# Editing a nanobody against a nucleotidyltransferase domain protein

The target is a nucleotidyltransferase domain protein from Methanomassiliicoccaceae.

Target sequence: MPSAKKKIYSIGELKEIVAPVAERYGVAKVYLFGSVARGDYDENSDYDFCIEPGRIQDLLALSGFFQDLRYAVGREIDLVDTKSLKPDFLNAVLSEGVIVYEE

Starting nanobody, numbered sequentially along the chain: QVQLQESGGGLVQAGGSLRLSCAASGQISSSGTMGWFRQAPGKEREFVALISLYYGFTYYADSVQGRFTISRDNAETTVYLQMNSLKPEDTAVYYCAAKGLGISTRAGRYQYWGQGTQVTVSS

Every structure and every effect on binding described here comes from computation, not from experiment.

## G102M and T105G

For the G102M and T105G variant, predicted binding shows a large loss relative to the parent sequence, the best design so far. In the parent's CDR3, G102 grazes target D78, L79 and V80, while T105 packs on target F66 and hydrogen-bonds to E76. The variant has no reliable pose. Methionine may crowd a tight spot, or glycine may give up useful packing, but the effects cannot be separated.

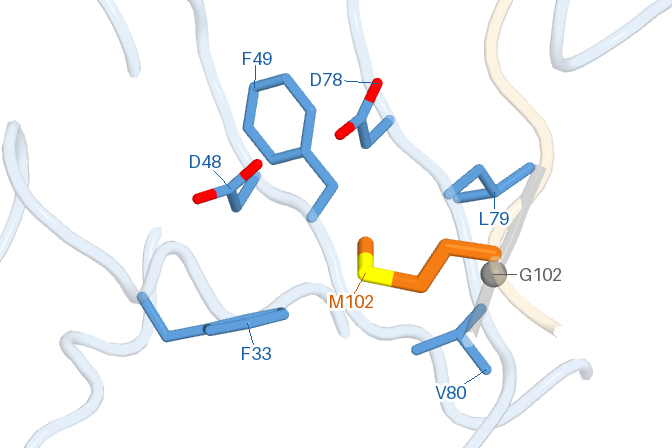
G102M near target D78, L79 and V80, with the old side chain gray, the new one orange and target residues blue. Throughout, dashed lines are the polar contacts of just the one model drawn; some don't hold up in repeat predictions, and the text doesn't count them.

## S31R and R106K

With S31R and R106K, the binder is predicted to rank far below the parent sequence. S31 in CDR1 hydrogen-bonds to the backbone of target S84. R106 in CDR3 packs on target D46 and E76 and forms a salt bridge with D46. The variant cannot be placed confidently, so either edit, or both, could be responsible.

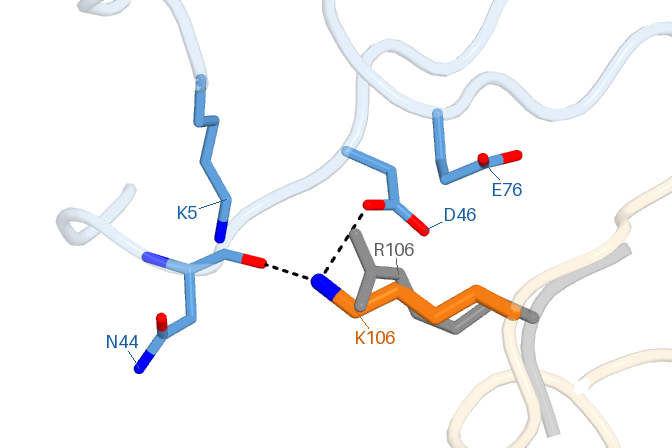
R106K with target D46 and E76.

## I103M

My read on I103M is probably no real difference in predicted affinity, so I103 stays. This CDR3 residue packs on target F66 and makes a backbone-to-backbone hydrogen bond with L79, in a target strand. Methionine keeps that bond, adds a backbone hydrogen bond to D78, and packs on L79 instead of F66. One hydrophobic contact seems to substitute for another.

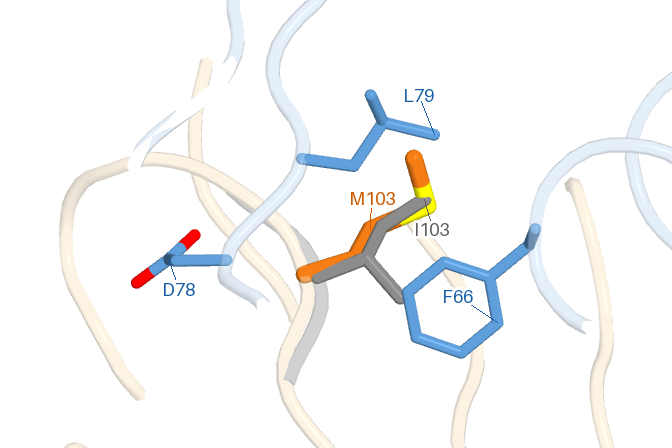
I103M with target F66, D78 and L79.

## G56S

Predicted binding after G56S is sharply reduced. G56 in CDR2 only brushes target L59, and the variant has no dependable pose. Contacts do not explain the loss. Glycine permits backbone angles that other residues find costly, so it may shape the loop carrying the binder's Y55 and F57.

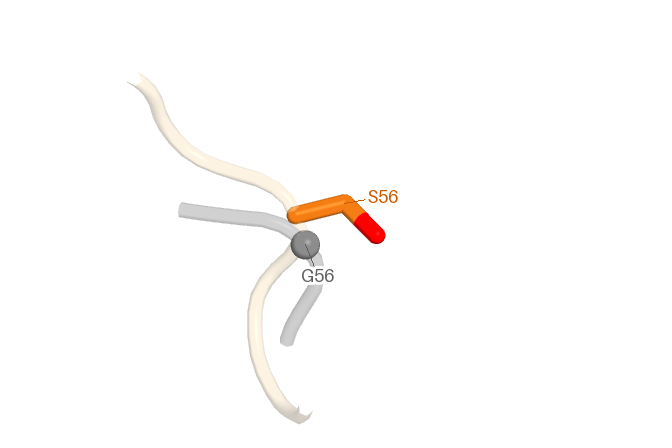
G56S, with no target residue close enough to be drawn.

## R109K

For the R109K variant, the computed result is a loss in binding relative to the parent sequence. R109 in CDR3 forms salt bridges with target D46, D48 and D78, and with lysine the pose becomes uncertain. Charge alone appears insufficient: arginine's broad guanidinium group can span neighboring carboxylates in a way that lysine's amine cannot.

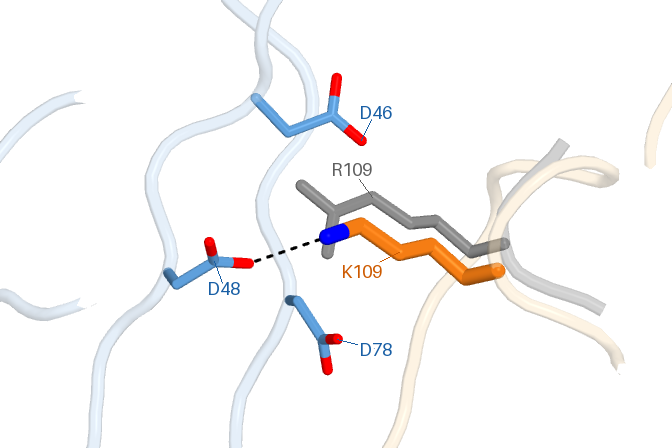
R109K with target D46, D48 and D78.

## Y54V and G102D

With Y54V and G102D, the binder likely ranks far below the parent sequence in predicted binding. Y54 in CDR2 packs on target S84, and the binder's G102 lies against target D78, L79 and V80. No trustworthy pose emerges. An aspartate beside D78 could be repelled, and valine may be too short to replace the ring. Both G102 substitutions fare badly, though neither is tested alone.

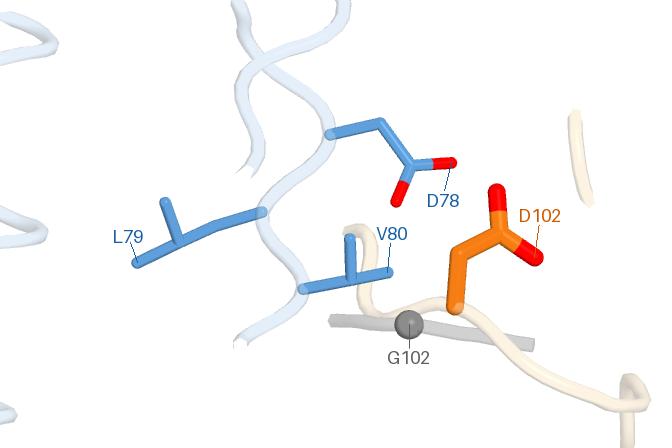
G102D near target D78, L79 and V80, with the variant laid onto the earlier design's pose.

## L101I and T105I

I read L101I and T105I as a probable large gain in predicted affinity, and this variant becomes the parent sequence. At CDR3 position 101, isoleucine packs on target V80 and F89 just as leucine does. At 105, isoleucine gives up threonine's hydrogen bond to target E76 but packs on both F66 and E76. The binder's Y54 also gains packing on target K83. More nonpolar surface against F66 is a plausible explanation, although neither edit can be credited alone.

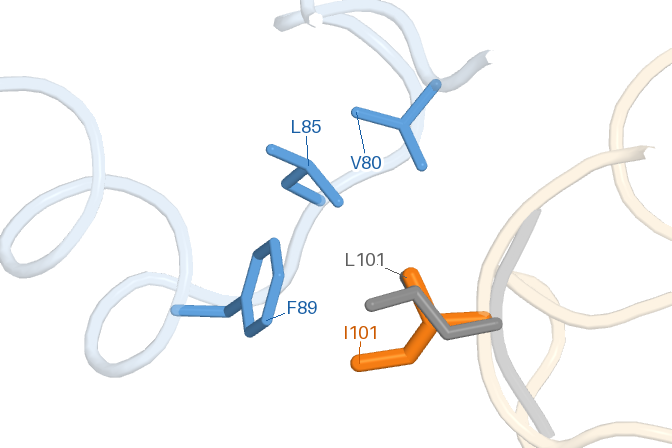
L101I with target V80, L85 and F89.

## Y54T and Y55N

Modelled binding after Y54T and Y55N is reduced. In CDR2, threonine at 54 keeps the packing on target S84 but loses K83. Y55 packs on and hydrogen-bonds to target D81, whereas asparagine only skims L59 and L62. The binder's I101 picks up target L85, which does not compensate. The shorter side chains apparently lack the tyrosines' reach.

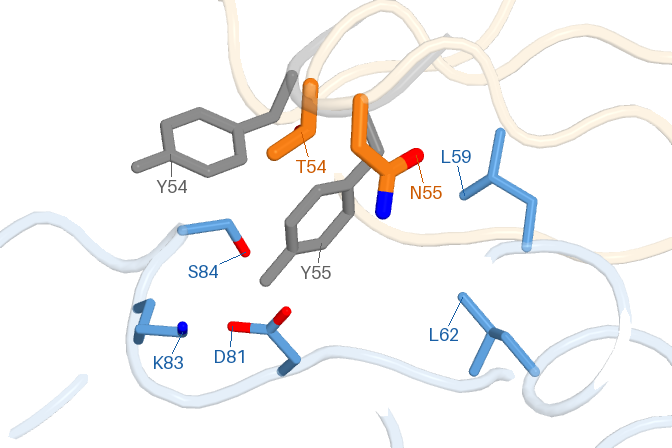
Y54T and Y55N with target L59, L62, D81, K83 and S84.

## G100D and R109E

The G100D and R109E variant shows a large predicted loss in binding relative to the parent sequence. CDR3 position 100 makes no lasting target contact with either residue. Glutamate at 109 loses the salt bridges and puts negative charge near target D46 and D78, and the binder's S104 stops packing on D78. Repulsion is the natural inference, though G100D could also disturb the loop.

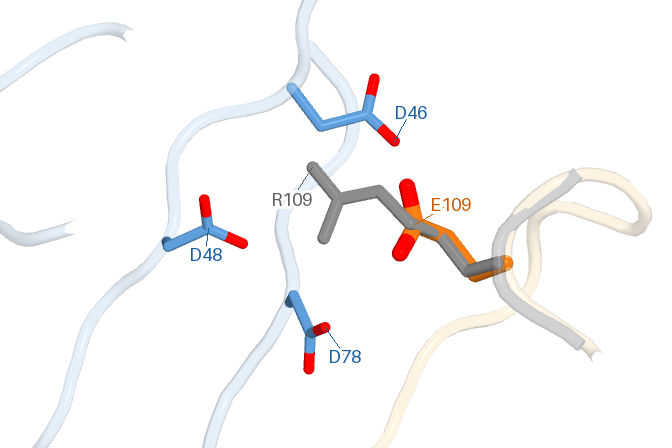
R109E with target D46, D48 and D78.

## Y59Q

With Y59Q, the binder is expected to rank below the parent sequence. Y59 in CDR2 lies along a target helix, packing on F66 and hydrogen-bonding to Q67 and R70. Glutamine still packs on F66 and bonds to Q67, but trades R70 for S63. Elsewhere, the binder's Y55 gains target L62, and its R106 comes near the like-charged target K5. The new polar contact seems a poor exchange for an aromatic ring that reaches R70.

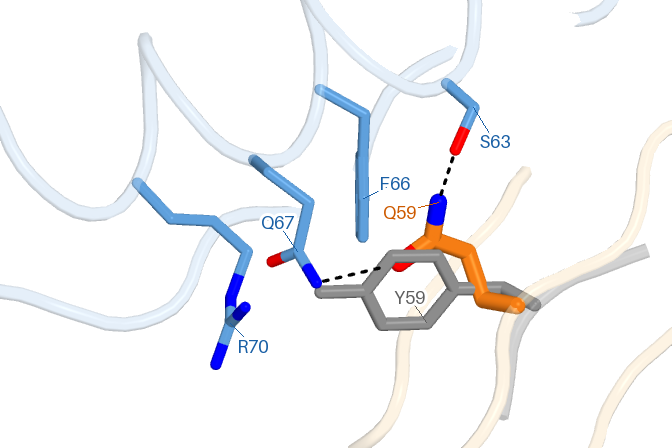
Y59Q with target S63, F66, Q67 and R70.

## K99L and R109K

My read on K99L and R109K is probably a large loss in predicted affinity. K99 in CDR3 forms a salt bridge with target D78, part of the acidic patch that the binder's R109 engages. The variant's placement is unresolved. R109K is already unfavorable alone, and removing a neighboring positive charge may compound it, though the two comparisons use different parents.

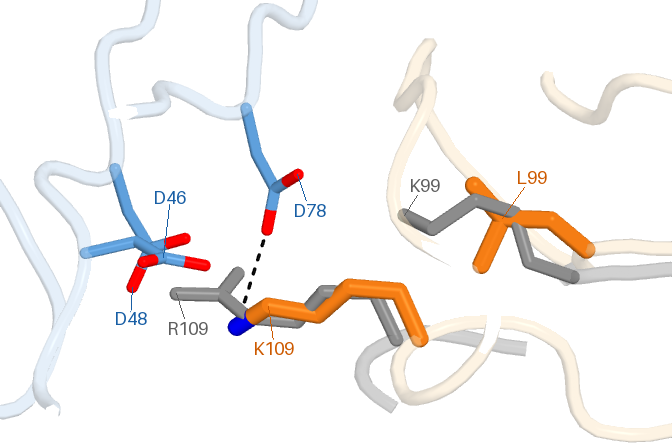
K99L and R109K with target D46, D48 and D78.

## R109L

Expected binding after R109L is greatly reduced, and no credible pose remains. Leucine cannot make arginine's salt bridges and would offer only nonpolar surface to target D46, D48 and D78. Together with the lysine and glutamate variants, this suggests that the patch needs both arginine's charge and its shape.

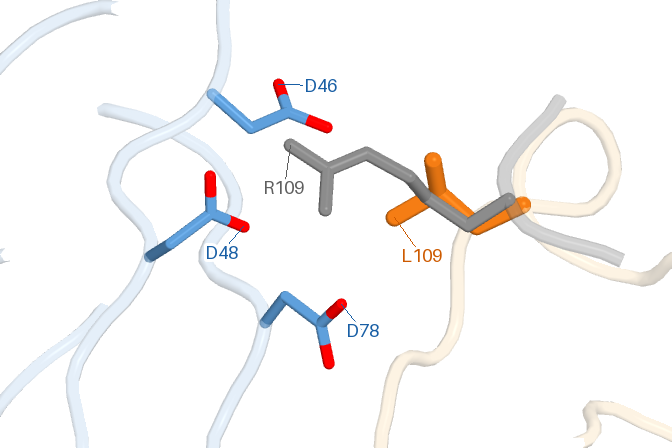
R109L with target D46, D48 and D78.

## S29E and R106T

For the S29E and R106T variant, the prediction is a gain in binding, and both edits join the parent sequence. S29 in CDR1 hardly reaches target K86, whereas glutamate packs on it and forms a salt bridge. Threonine at 106 replaces the salt bridge to target D46 with a hydrogen bond and leaves E76. The binder's S31 switches from hydrogen-bonding to packing on target S84, and its R109 loses packing on D46. The new charge pair may help, but neither edit is isolated. Arginine at 106 is evidently replaceable here.

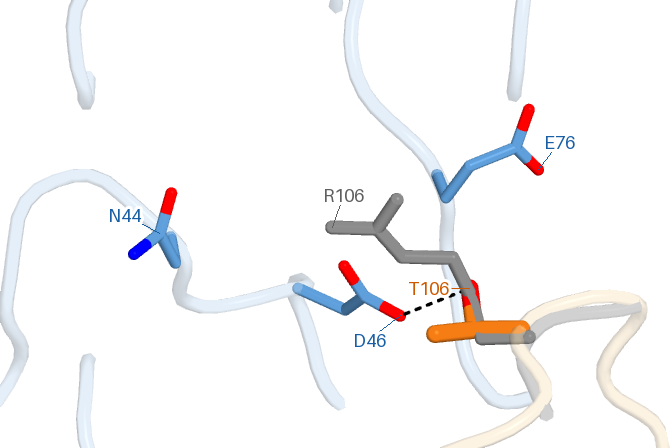
R106T with target N44, D46 and E76.

## I103K

With I103K, the binder likely falls below the parent sequence in computed binding. Lysine keeps the backbone bond to target L79, and adds a backbone hydrogen bond to D78 and a salt bridge with D81. However, it loses the packing on F66 without gaining methionine's packing on L79. Hydrophobic contact appears to be worth more here than an added charge pair.

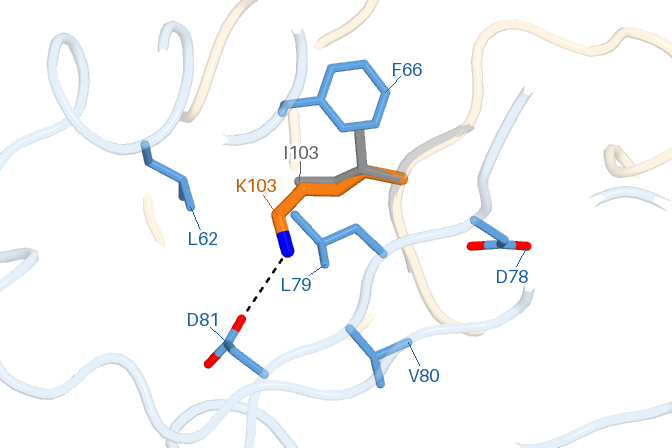
I103K with target F66, D78, L79 and D81.

## K99R and S104K

I read K99R and S104K as probably a large loss in predicted affinity. Both CDR3 residues meet target D78, K99 through a salt bridge and S104 through packing. The variant cannot be positioned with confidence. Adding positive charge beside an acidic patch sounds attractive, but these bulkier side chains may not fit alongside the binder's R109.

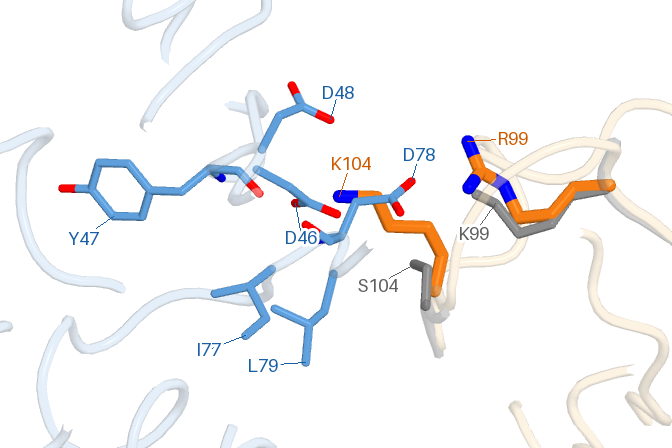
K99R and S104K near target D46, D48 and D78, with the variant laid onto the earlier design's pose.

## I101H

Predicted binding after I101H is tentatively improved, and the edit is kept. In the parent sequence, I101 packs on target F89, while histidine packs on both F89 and L85. The binder's S31 also gains target L85, and its Y55 loses target L59. The flat imidazole ring may cover this nonpolar loop and helix surface better than a branched side chain does.

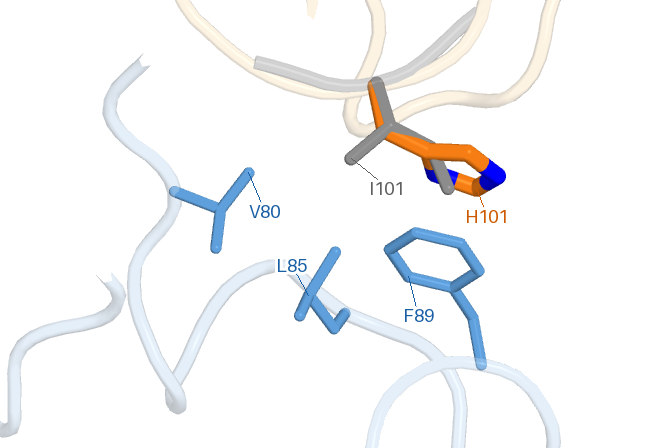
I101H with target V80, L85 and F89.

## The final design

The best design carries S29E, L101H, T105I and R106T relative to the start. It ranks far above the start in predicted binding, with a confidently modelled interface. The salt bridge from its E29 to target K86 is not among the final contacts, so that pairing remains uncertain.

Final sequence: QVQLQESGGGLVQAGGSLRLSCAASGQIESSGTMGWFRQAPGKEREFVALISLYYGFTYYADSVQGRFTISRDNAETTVYLQMNSLKPEDTAVYYCAAKGHGISITAGRYQYWGQGTQVTVSS

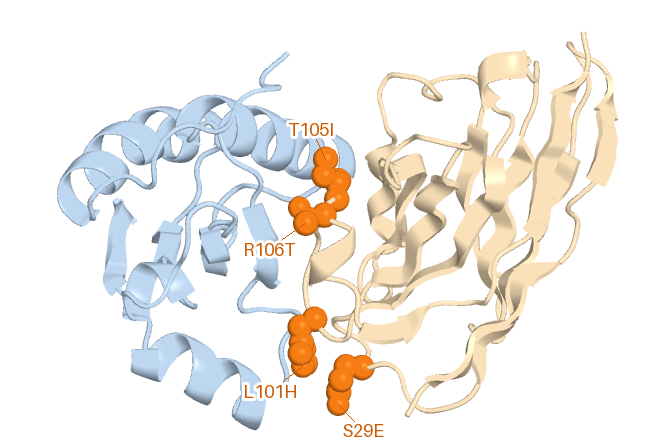
The final complex, with the target pale blue, the binder pale orange and side chains that differ from the start as orange spheres.

## What this target wants from a binder

At the target's acidic D46, D48 and D78, the predictions favor arginine at binder position 109, supported by lysine at 99. Small polar residues fit alongside them, with serine at 104 and threonine at 106.

Around target F66 and the strand containing L79, they favor hydrophobic side chains: isoleucine or methionine at binder position 103, which also pairs backbones with L79, and isoleucine at 105. Histidine at binder position 101 suits target L85 and F89.

In CDR2, they favor keeping the aromatics: Y54 on target S84, Y55 on D81, and Y59 on F66, Q67 and R70. The binder's F57 packs on target L59, L62 and S63 but is untested. In CDR1, S31 rests on target S84 and L85, and glutamate at 29 may help.

The predictions argue against replacing the binder's R109, G56 or Y59, or putting lysine at 103. With less certainty, because those edits come in pairs, they also disfavor a side chain at binder position 102, shorter residues at 54 and 55, and added bulk at 31, 99 and 104.